Avidin/streptavidin poses a mixed chemical problem: its strands offer backbone groups that need hydrogen-bond partners, while aromatic, aliphatic and charged side chains lie close together nearby. Here an 82-residue minibinder is altered in rounds against that surface. All structures and binding effects are computed with a model, and none is measured.

Target sequence: MTLIADQNGGLSGQYNSAVGNATDFYNLTGRFDTLPPSDAGISVGWVVTYNNEQRNAHSTATWSGQYFNNSSVETILTQWLLTTSSTQADVWESTLVGHDEFTRAEISG

Starting binder: GKRYRVRLYYPPVYVDEDDADEDDGGRIHWQRLTQTAILTERQLRYFKRYVLGGDDDEPNLMSIAMRELFGNHDIPYEIEEQ

In silico complex, binder last:
């Protein structure tokens, strides 16, 4: 996953679930707090719709979380929702919930 | 109904030095360490069959979405009834 933070609190980049290999990528967009309090995480959130030129999973995932930088260890701790298209009668079962922990990707070499 | 916690442990992602340059458009590479999901019994059956088992036979939209979110790797995992 790649993230680009702009000066106005915008997030952009690309999401992929594959580890270490470039596979299908999906655009992401989101927001972050440009004026966080001292000694606290930076609130962040982003959305991915699993629709690109190769495939469409008819699903949207959202992450809500915080960025931390503790002694040069950078983490993003999130909770997420994954909603898959359904009939209106089945909406109650259409959404998964969980949490993800992210760190900086390692540099080879 | 019963709920199940599934936790996945992702191996490290390595990026080439040229791709890791932050001055290259300010792009930062992130890797997932762990992912946890809370599933119903029905959702756990789809997860076991289509994510862990890699079964491609007649997948539904939920199983396709699960693969996009979780990936379809042989990833170390834990399952715990809540």
């Amino acid at each position: 996953m790649t993230l680009i933070a702009d000066q106005n609190g915008g997030l952009s980049g690309q999401y992929n679930s594959a580890v270490g290999n470039a596979t299908d990528f999906y655009n992401l967009t989101g927001r972050f707090d440009t004026l966080p309090p001292s000694d606290a995480g930076i609130s962040v959130g982003w959305v991915v719709t699993y629709n690109n030129e190769q495939r469409n999973a008819h699903s949207t995932a959202t992450w809500s979380g915080q960025y931390f930088n503790n002694s040069s260890v950078e983490t993003i701790l999130t909770q997420w929702l994954l909603t898959t298209s359904s009939t209106q009668a089945d909406v109650w079962e259409s959404t998964l919930v969980g949490h993800d922990e992210f760190t900086r990707a390692e540099i080879s070499g | 109904g019963k709920r199940y916690r599934v936790r996945l442990y992702y191996p490290p992602v390595y990026v080439d030095e040229d791709d890791a340059d932050e001055d290259d458009g300010g792009r930062i590479h992130w890797q997932r360490l762990t992912q946890t999901a809370i599933l119903t019994e029905r959702q756990l059956r789809y997860f076991k069959r289509y994510v862990l088992g890699g079964d491609d036979d007649e997948p539904n939209l939920m199983s396709i979405a699960m693969r996009e979110l979780f990936g379809n790797h042989d990833i170390p995992y834990e399952i715990e009834e809540q």

Swaps always refer to the binder, and each round begins from the best design so far.

## Round 1

His29 touches target Thr2 and Ala105. Leu39 meets target Leu96, Leu61 meets target His58, and His73 grazes target Val19. If I introduce H29K, L39F, L61A and H73S, does predicted binding go down?

Result: Yes, it drops, and the starting design stays. Ser73 leaves the interface and binder Trp30 loses its packing against target Met1. The other swapped residues keep their partners, so the cause is unclear.

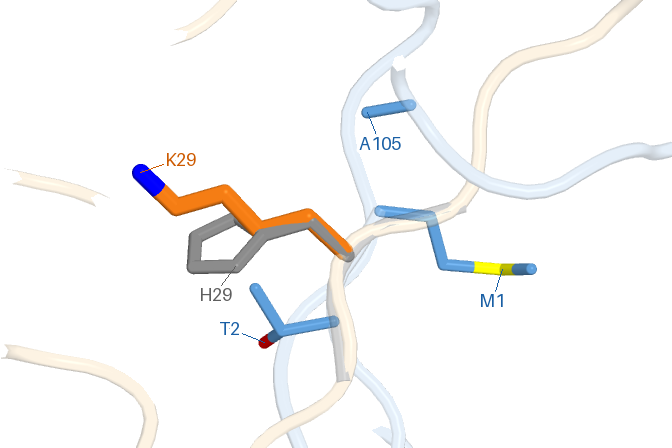
H29K beside target Met1, Thr2 and Ala105, with the old side chain gray, the new one orange and target residues blue. Dashes in these pictures mark polar contacts in a single prediction; only those that persist from model to model count as bonds in the text.

## Round 2

The backbone of loop residue Val15 pairs with target Glu106 and Ser108. Gly26 skims target Leu3 and Ile4, Ile28 contacts target Leu3 and Arg104, and Leu39 meets target Leu96. Are V15G, G26I, I28A and L39A expected to increase affinity?

Result: No; a large decrease is expected. Ile26 gains a backbone bond to target Ala5, but Gly15 disengages and Ala39 hardly reaches its partner. A looser loop and thinner packing may both contribute.

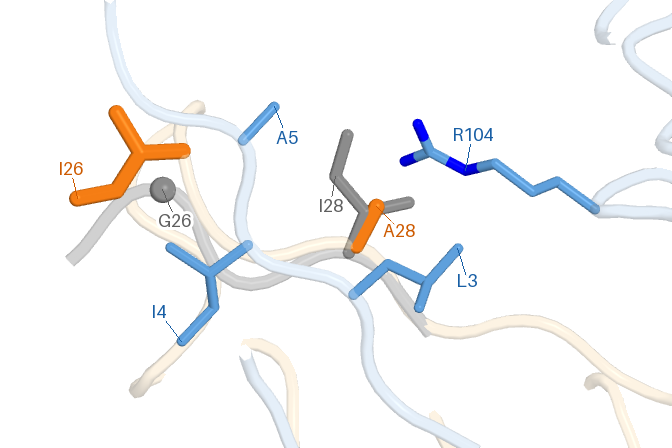
I28A and G26I near target Leu3, Ile4, Ala5 and Arg104.

## Round 3

In the binder's second strand, Gln31 pairs with target Thr103 and bonds to Arg104, Leu33 pairs with target Glu101, and Thr40 has no lasting partner. Ile64 rests on target Ala57. Do Q31S, L33V, T40S and I64L leave predicted binding increased, decreased or unchanged?

Result: Increased, and all four swaps carry forward. Strand pairing survives, Val33 adds packing against target Glu101, and binder Met62 reaches target Ser94 and Leu96. Valine's preference for strands may help, though no swap is isolated.

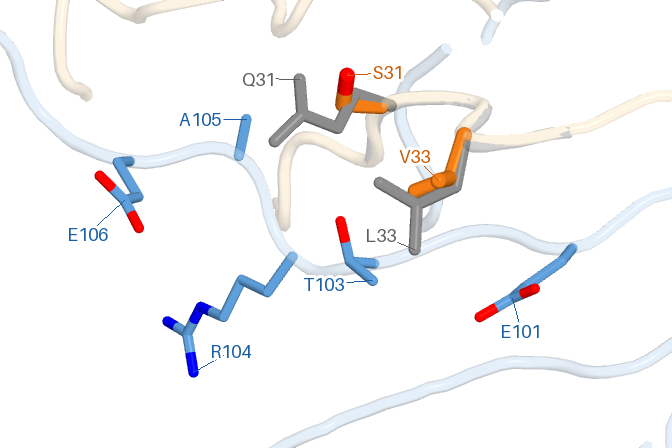
Q31S and L33V along target Glu101, Thr103, Arg104 and Ala105.

## Round 4

Ala37 touches target Trp80, and Arg42 forms a salt bridge with target Glu93. On the third helix, Glu68 contacts target Tyr26 and Tyr50, while Leu69 nestles against target Trp63, Trp80 and Leu82. If I introduce A37R, R42K, E68Q and L69Y, does modelled binding fall?

Result: Yes, sharply. Lys42 keeps the bridge, but Tyr69 trades target Trp63 for Tyr50, and binder Ala65 and Phe70 lose packing. The larger, more polar ring may unsettle the helix.

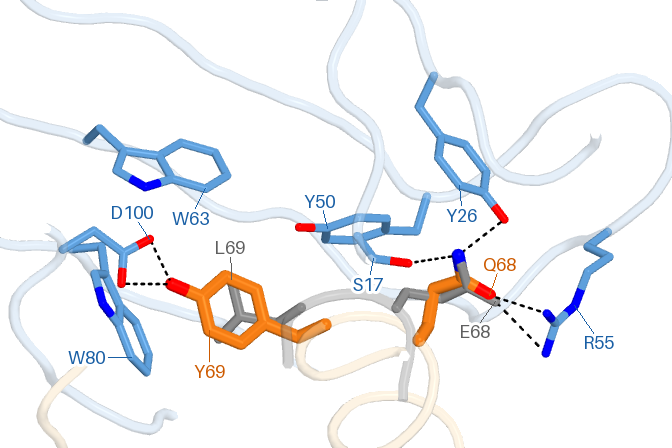
L69Y and E68Q among target Tyr26, Tyr50, Arg55, Trp63 and Trp80.

## Round 5

Loop residue Arg27 lies against target Thr2 and Ile4, and helical Ala65 against target Leu82 and Thr84. Are R27Y and A65M expected to raise affinity?

Result: No; a large decrease is expected. Tyr27 keeps the same partners, whereas Met65 extends to target Tyr50 and Ser59, and binder Gln35 and Arg42 lose polar bonds. Methionine may need more room than this helix face allows.

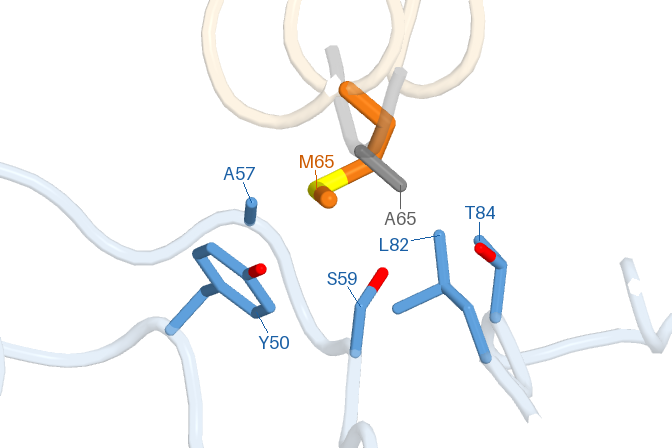
A65M near target Tyr50, Ser59, Leu82 and Thr84.

## Round 6

Arg7 and Val13 only brush the target, at His99 and around Glu106 respectively. Ala37 meets target Trp80, as does Leu69 in its hydrophobic pocket. How would you classify predicted binding after R7N, V13A, A37G and L69K: increased, decreased or unchanged?

Result: Decreased. Lys69 retains the pocket contacts and adds a salt bridge to target Asp100, but the binder's loop loosens at Tyr14 and Val15. Removing water from lysine's charge may cost more than the bridge repays.

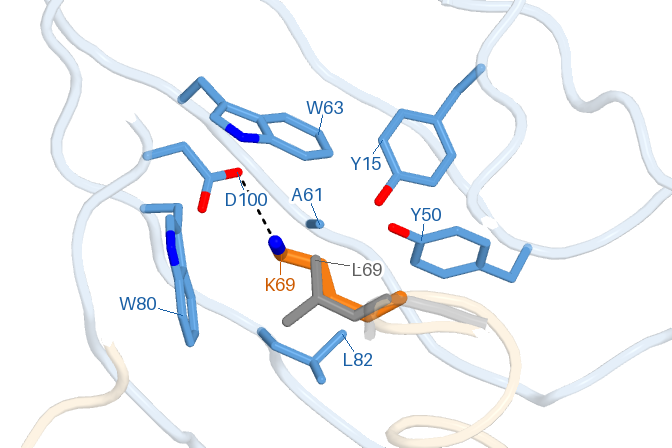
L69K among target Trp63, Trp80, Leu82 and Asp100.

## Round 7

Tyr14 and Val15 lie along target Glu106 and Ser108. Ile28 leans on target Arg104, and Gln35 touches target Trp80 and hydrogen-bonds to Asp100. If I introduce Y14N, V15L, I28V and Q35Y, does predicted binding go down?

Result: Yes, it drops steeply. Tyr35 bonds to target Trp80 instead of Asp100, and Asn14 loses contact with target Glu106. Losing an amide well suited to the aspartate may be part of the cost.

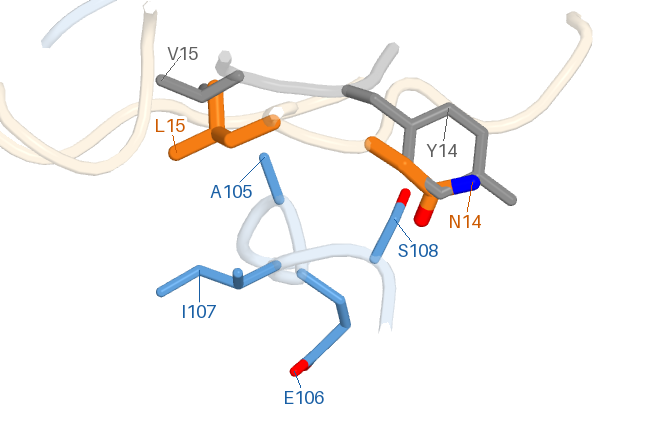
V15L and Y14N beside target Ala105, Glu106, Ile107 and Ser108.

## Round 8

Tyr10 touches target Val19, Tyr14 target Glu106 and Ser108, and Ala65 target Leu82 and Thr84. Strand residue Arg32 bonds to target Tyr15 and forms a salt bridge with Asp100. Are Y10E, Y14I, R32N and A65P expected to increase affinity?

Result: No; a large decrease is expected. Asn32 replaces the salt bridge with a neutral hydrogen bond, and Glu10 makes only faint contact. Proline, lacking a backbone hydrogen-bond donor, may also distort the helix.

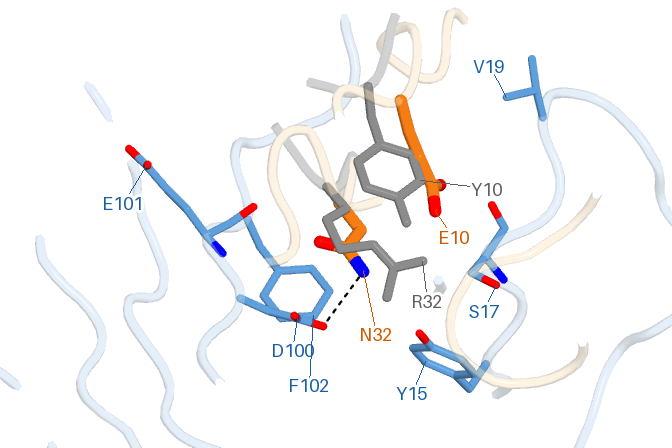
R32N and Y10E near target Tyr15, Val19, Asp100 and Phe102.

## Round 9

Ser31 and Val33 pair with target Thr103 and Glu101, while Leu39 and Gln43 both touch target Leu96. With S31Y, V33L, L39F and Q43Y, is computed binding increased, decreased or unchanged?

Result: Essentially unchanged, so the round 3 design remains the best design so far. Tyr31 reaches target Arg104 and Tyr43 bonds to the backbone of target Glu93, while some contacts elsewhere lapse. Intact backbone pairing at positions 31 and 33 may explain the tolerance.

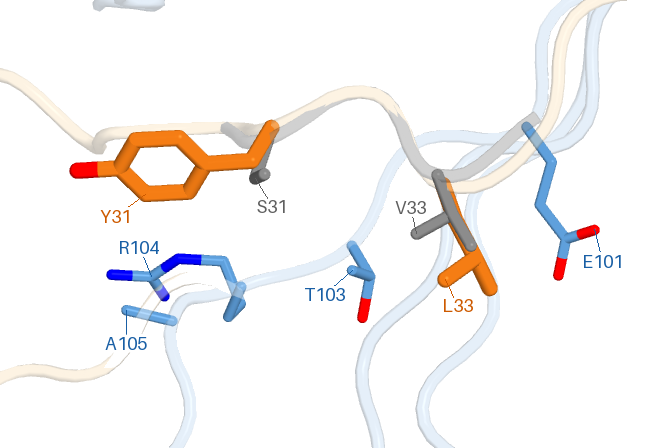
S31Y and V33L along target Glu101, Thr103, Arg104 and Ala105.

## Round 10

Asp21, in the first helix, has no stable target partner, and Arg27 rests against target Thr2 and Ile4. If I introduce D21E and R27E, does predicted binding go down?

Result: No, it holds about steady, and the swaps are not kept. Glu21 stays off the interface, while Glu27 preserves the packing and hydrogen-bonds to target Thr2. With uncharged neighbours, position 27 apparently needs no positive charge.

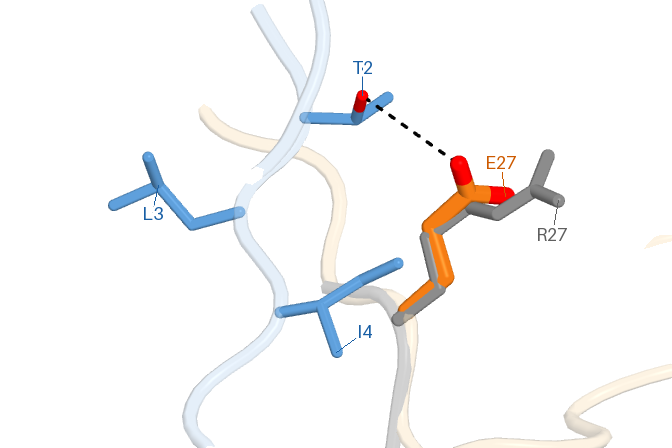
R27E beside target Thr2, Leu3 and Ile4.

## Round 11

Thr36 pairs with target His99, Glu68 bonds to target Tyr26, Leu69 sits against target Trp63, Trp80 and Leu82, and His73 touches target Val19. Are T36H, E68V, L69W and H73V expected to strengthen binding?

Result: No; a decrease is expected. Trp69 additionally reaches target Tyr50 and Ala61, but Val68 cannot make glutamate's hydrogen bond, and binder Met62 and Ala65 lose packing. The bulky indole may shift the helix.

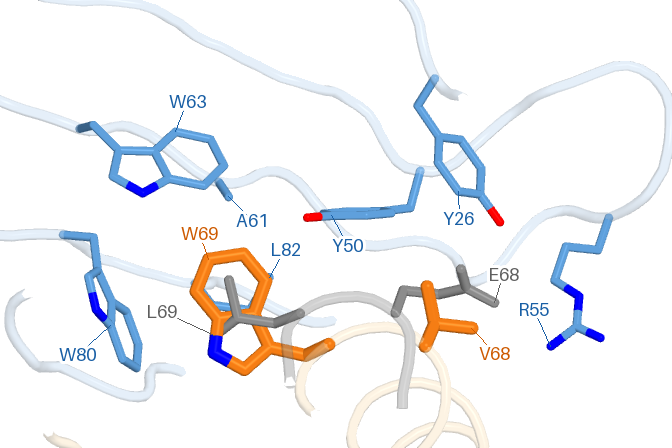
L69W and E68V among target Tyr26, Tyr50, Trp63 and Trp80.

## Round 12

Gln43, in the second helix, touches target Leu96, and Phe70, in the third, lies against target Trp80. Do Q43N and F70L leave predicted binding increased, decreased or unchanged?

Result: Increased, and both swaps join the best design so far. Leu70 keeps the tryptophan contact, Asn43 largely withdraws, and binder Arg32, Ile38 and Met62 gain packing against target Tyr15, Val97 and Thr84 respectively. Smaller side chains may let the surfaces settle together, though either swap could be responsible.

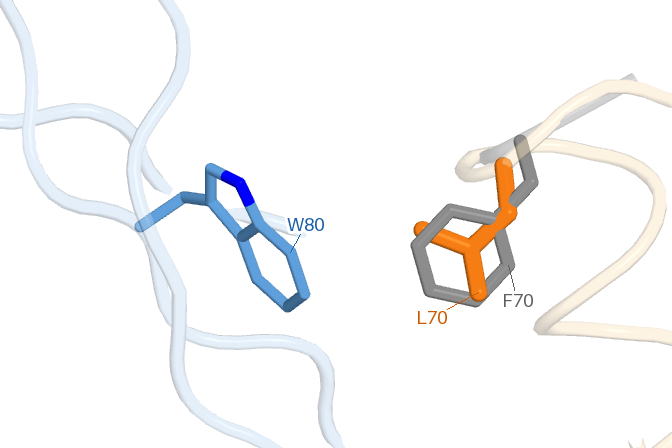
F70L beside target Trp80.

## Round 13

Glu17 grazes target Ile107 and Ser108, and Leu61 rests on target His58 and Ser85. If I introduce E17P and L61R, does modelled binding fall?

Result: No, it stays roughly level, and neither swap is retained. Pro17 meets target Ile107, while Arg61 adds target Thr84 and bonds to the backbone of Ser85. Arginine's long hydrocarbon stem plausibly stands in for leucine.

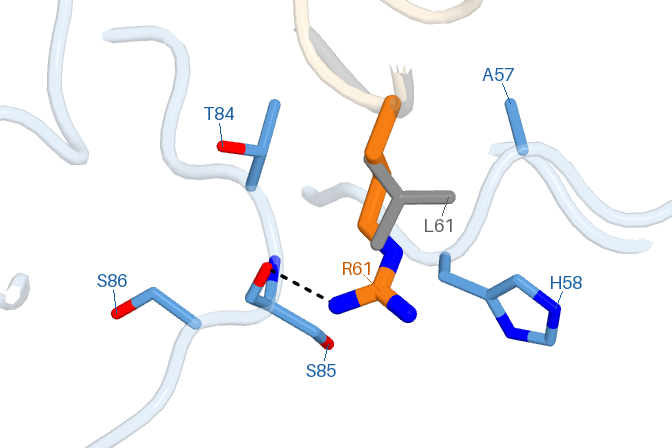
L61R near target His58, Thr84 and Ser85.

## Round 14

Arg7 has no lasting contact, and Glu17 skims target Ile107 and Ser108. Arg32 engages target Tyr15, Asp100 and Phe102, and Thr34 bonds to target Glu101. Are R7Y, E17K, R32H and T34N expected to increase affinity?

Result: No; a decrease is expected. His32 hydrogen-bonds to target Asp100 but lacks the salt bridge and the bond to Tyr15, and Asn34 keeps only its backbone pairing. Shorter, mostly neutral histidine probably substitutes poorly for arginine.

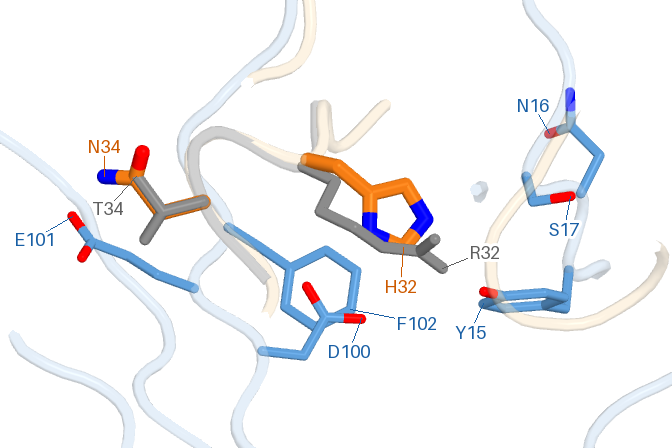
R32H and T34N near target Tyr15, Asp100, Glu101 and Phe102.

## Round 15

Arg27 touches target Thr2 and Ile4, Ala37 meets target Trp80, Leu64 brushes target Ala57, and Leu69 occupies the target's tryptophan-lined pocket. After R27I, A37F, L64V and L69V, is predicted binding increased, decreased or unchanged?

Result: Greatly decreased. Ile27 and Phe37 keep their partners, but Val64 disengages and Val69 touches target Tyr50 and Leu82 without either tryptophan. Valine seems too short for the pocket and is also less suited to a helix.

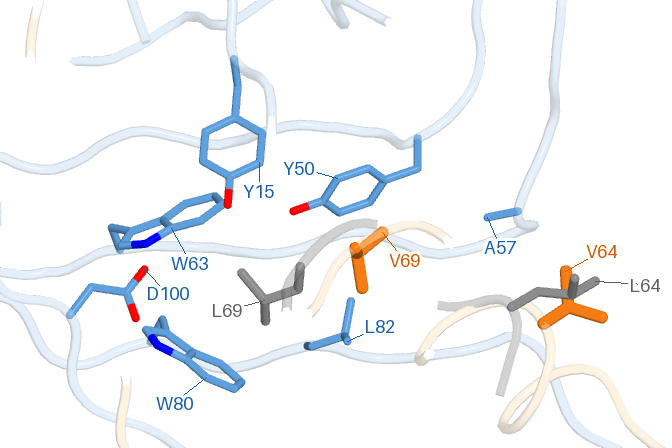
L69V and L64V near target Tyr50, Ala57, Trp63, Trp80 and Leu82.

## Round 16

Arg27 and Ile28 lie along the target's first residues, with Ile28 also touching target Arg104. Ala65 faces target Leu82, and Asn72 grazes target Val19. If I introduce R27K, I28V, A65E and N72V, does predicted binding go down?

Result: Yes, by a wide margin. Lys27 and Val28 hold their contacts, but Glu65 leaves target Leu82 for Ala57 and Thr84. A longer, charged side chain probably fits this hydrophobic spot badly.

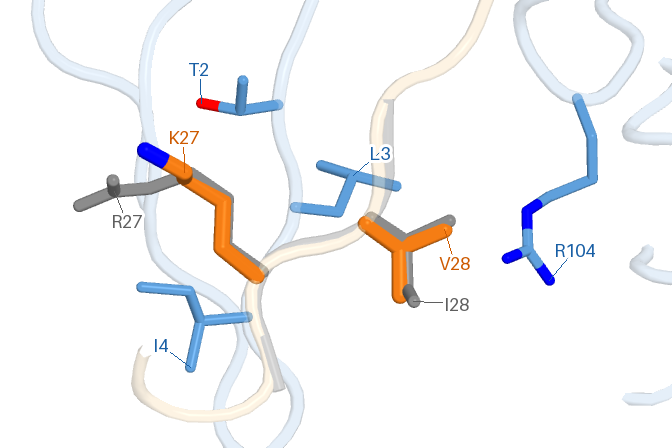
I28V and R27K beside target Thr2, Leu3, Ile4 and Arg104.

## Round 17

Val15 pairs with target Glu106 and Ser108, Leu39 covers target Leu96, and Leu61 meets target His58 and Ser85. Glu68 engages target Tyr26, Tyr50 and Arg55. Are V15I, L39E, L61W and E68D expected to raise affinity?

Result: No; a large decrease is expected. Ile15 and Glu39 lose their hold, and Trp61 shifts to target Thr84. Asp68 keeps its bonds but approaches target Asp24, so charge repulsion may compound the lost contacts.

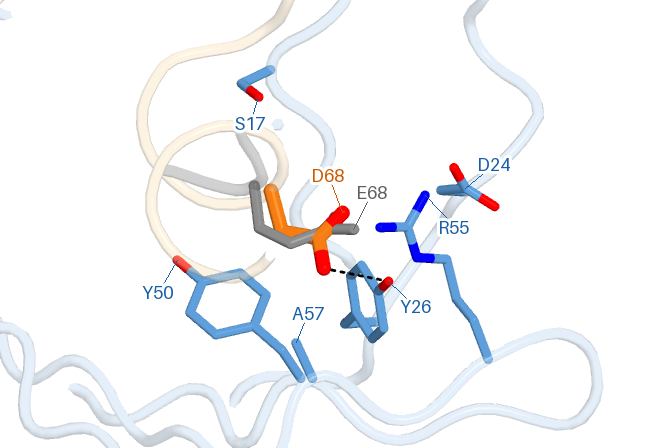
E68D among target Asp24, Tyr26, Tyr50 and Arg55.

## Round 18

Arg27 touches target Thr2 and Ile4, and Val33 contacts target Glu101 and Thr103. Met62 spans target Thr84, Ser94 and Leu96, while Leu69 fills its pocket. Do R27Y, V33T, M62Q and L69F leave computed binding increased, decreased or unchanged?

Result: Decreased. Polar Gln62 gives up target Ser94 and Leu96. Phe69 adds target Tyr50 and Ala61, but binder Ala65 separates from target Leu82, again suggesting that a ring here displaces the helix.

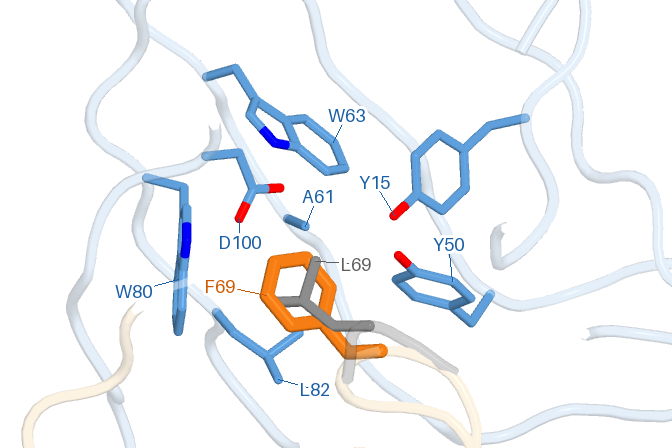
L69F among target Tyr50, Ala61, Trp63, Trp80 and Leu82.

## Round 19

Arg32 and Gln35 both engage target Asp100, and Arg32 also bonds to target Tyr15. If I introduce R32F and Q35H, does predicted binding go down?

Result: Yes, it drops sharply. His35 hydrogen-bonds to both of those target residues, while Phe32 lies against them without polar bonds. Placing a nonpolar ring where the aspartate had a charged partner is the likely cost, although the swaps are not separated.

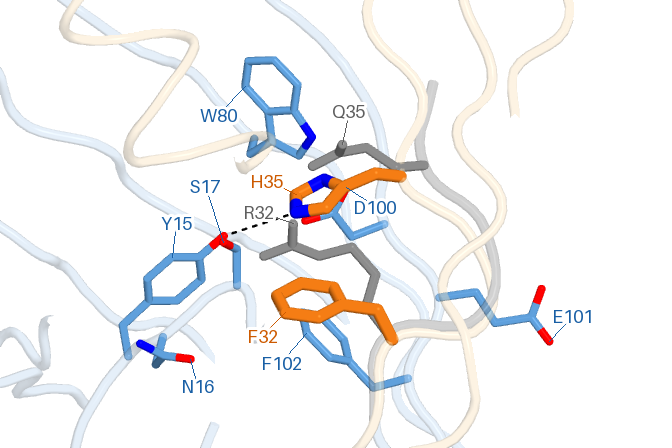
R32F and Q35H near target Tyr15, Trp80, Asp100 and Phe102.

## What the target asks of a binder

The overall best is the round 12 design, carrying Q31S, L33V, T40S, Q43N, I64L and F70L. Its predicted binding is far better than that of the start, and its interface is modelled with confidence.

Final binder: GKRYRVRLYYPPVYVDEDDADEDDGGRIHWSRVTQTAILSERNLRYFKRYVLGGDDDEPNLMSLAMRELLGNHDIPYEIEEQ

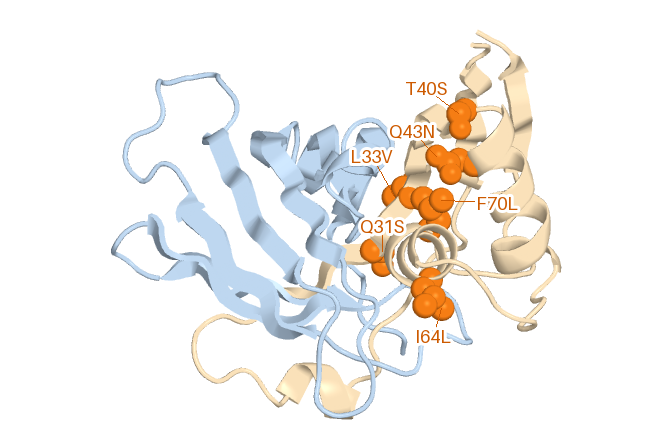
The final complex, with the target pale blue, the binder pale orange and side chains that differ from the start as orange spheres.

The predictions favor a binder strand, from Ile28 to Ile38, that pairs its backbone with the target's. Along it they favor positively charged Arg32 and the amide of Gln35 beside target Asp100. Binder Trp30 lies against a broad patch including target Leu3, Tyr67, Ile76 and Phe102, though no round tests it.

On the binder's third helix, the favored pattern is flexible, nonpolar Met62, small Ala65, Glu68 reaching target Tyr26 and Arg55, and leucines at 69 and 70 against target Trp80. The predictions also favor a hydrophobic residue at binder position 39 and keeping Val15, Ile28 and Ala37, while positions 27, 31, 33 and 61 accept some variety.

Because swaps come in groups, these preferences are inferences. The predictions argue against removing the charge at binder position 32, enlarging position 65, or replacing Leu69 with something aromatic, charged or shorter, even when the replacement touches more of the target.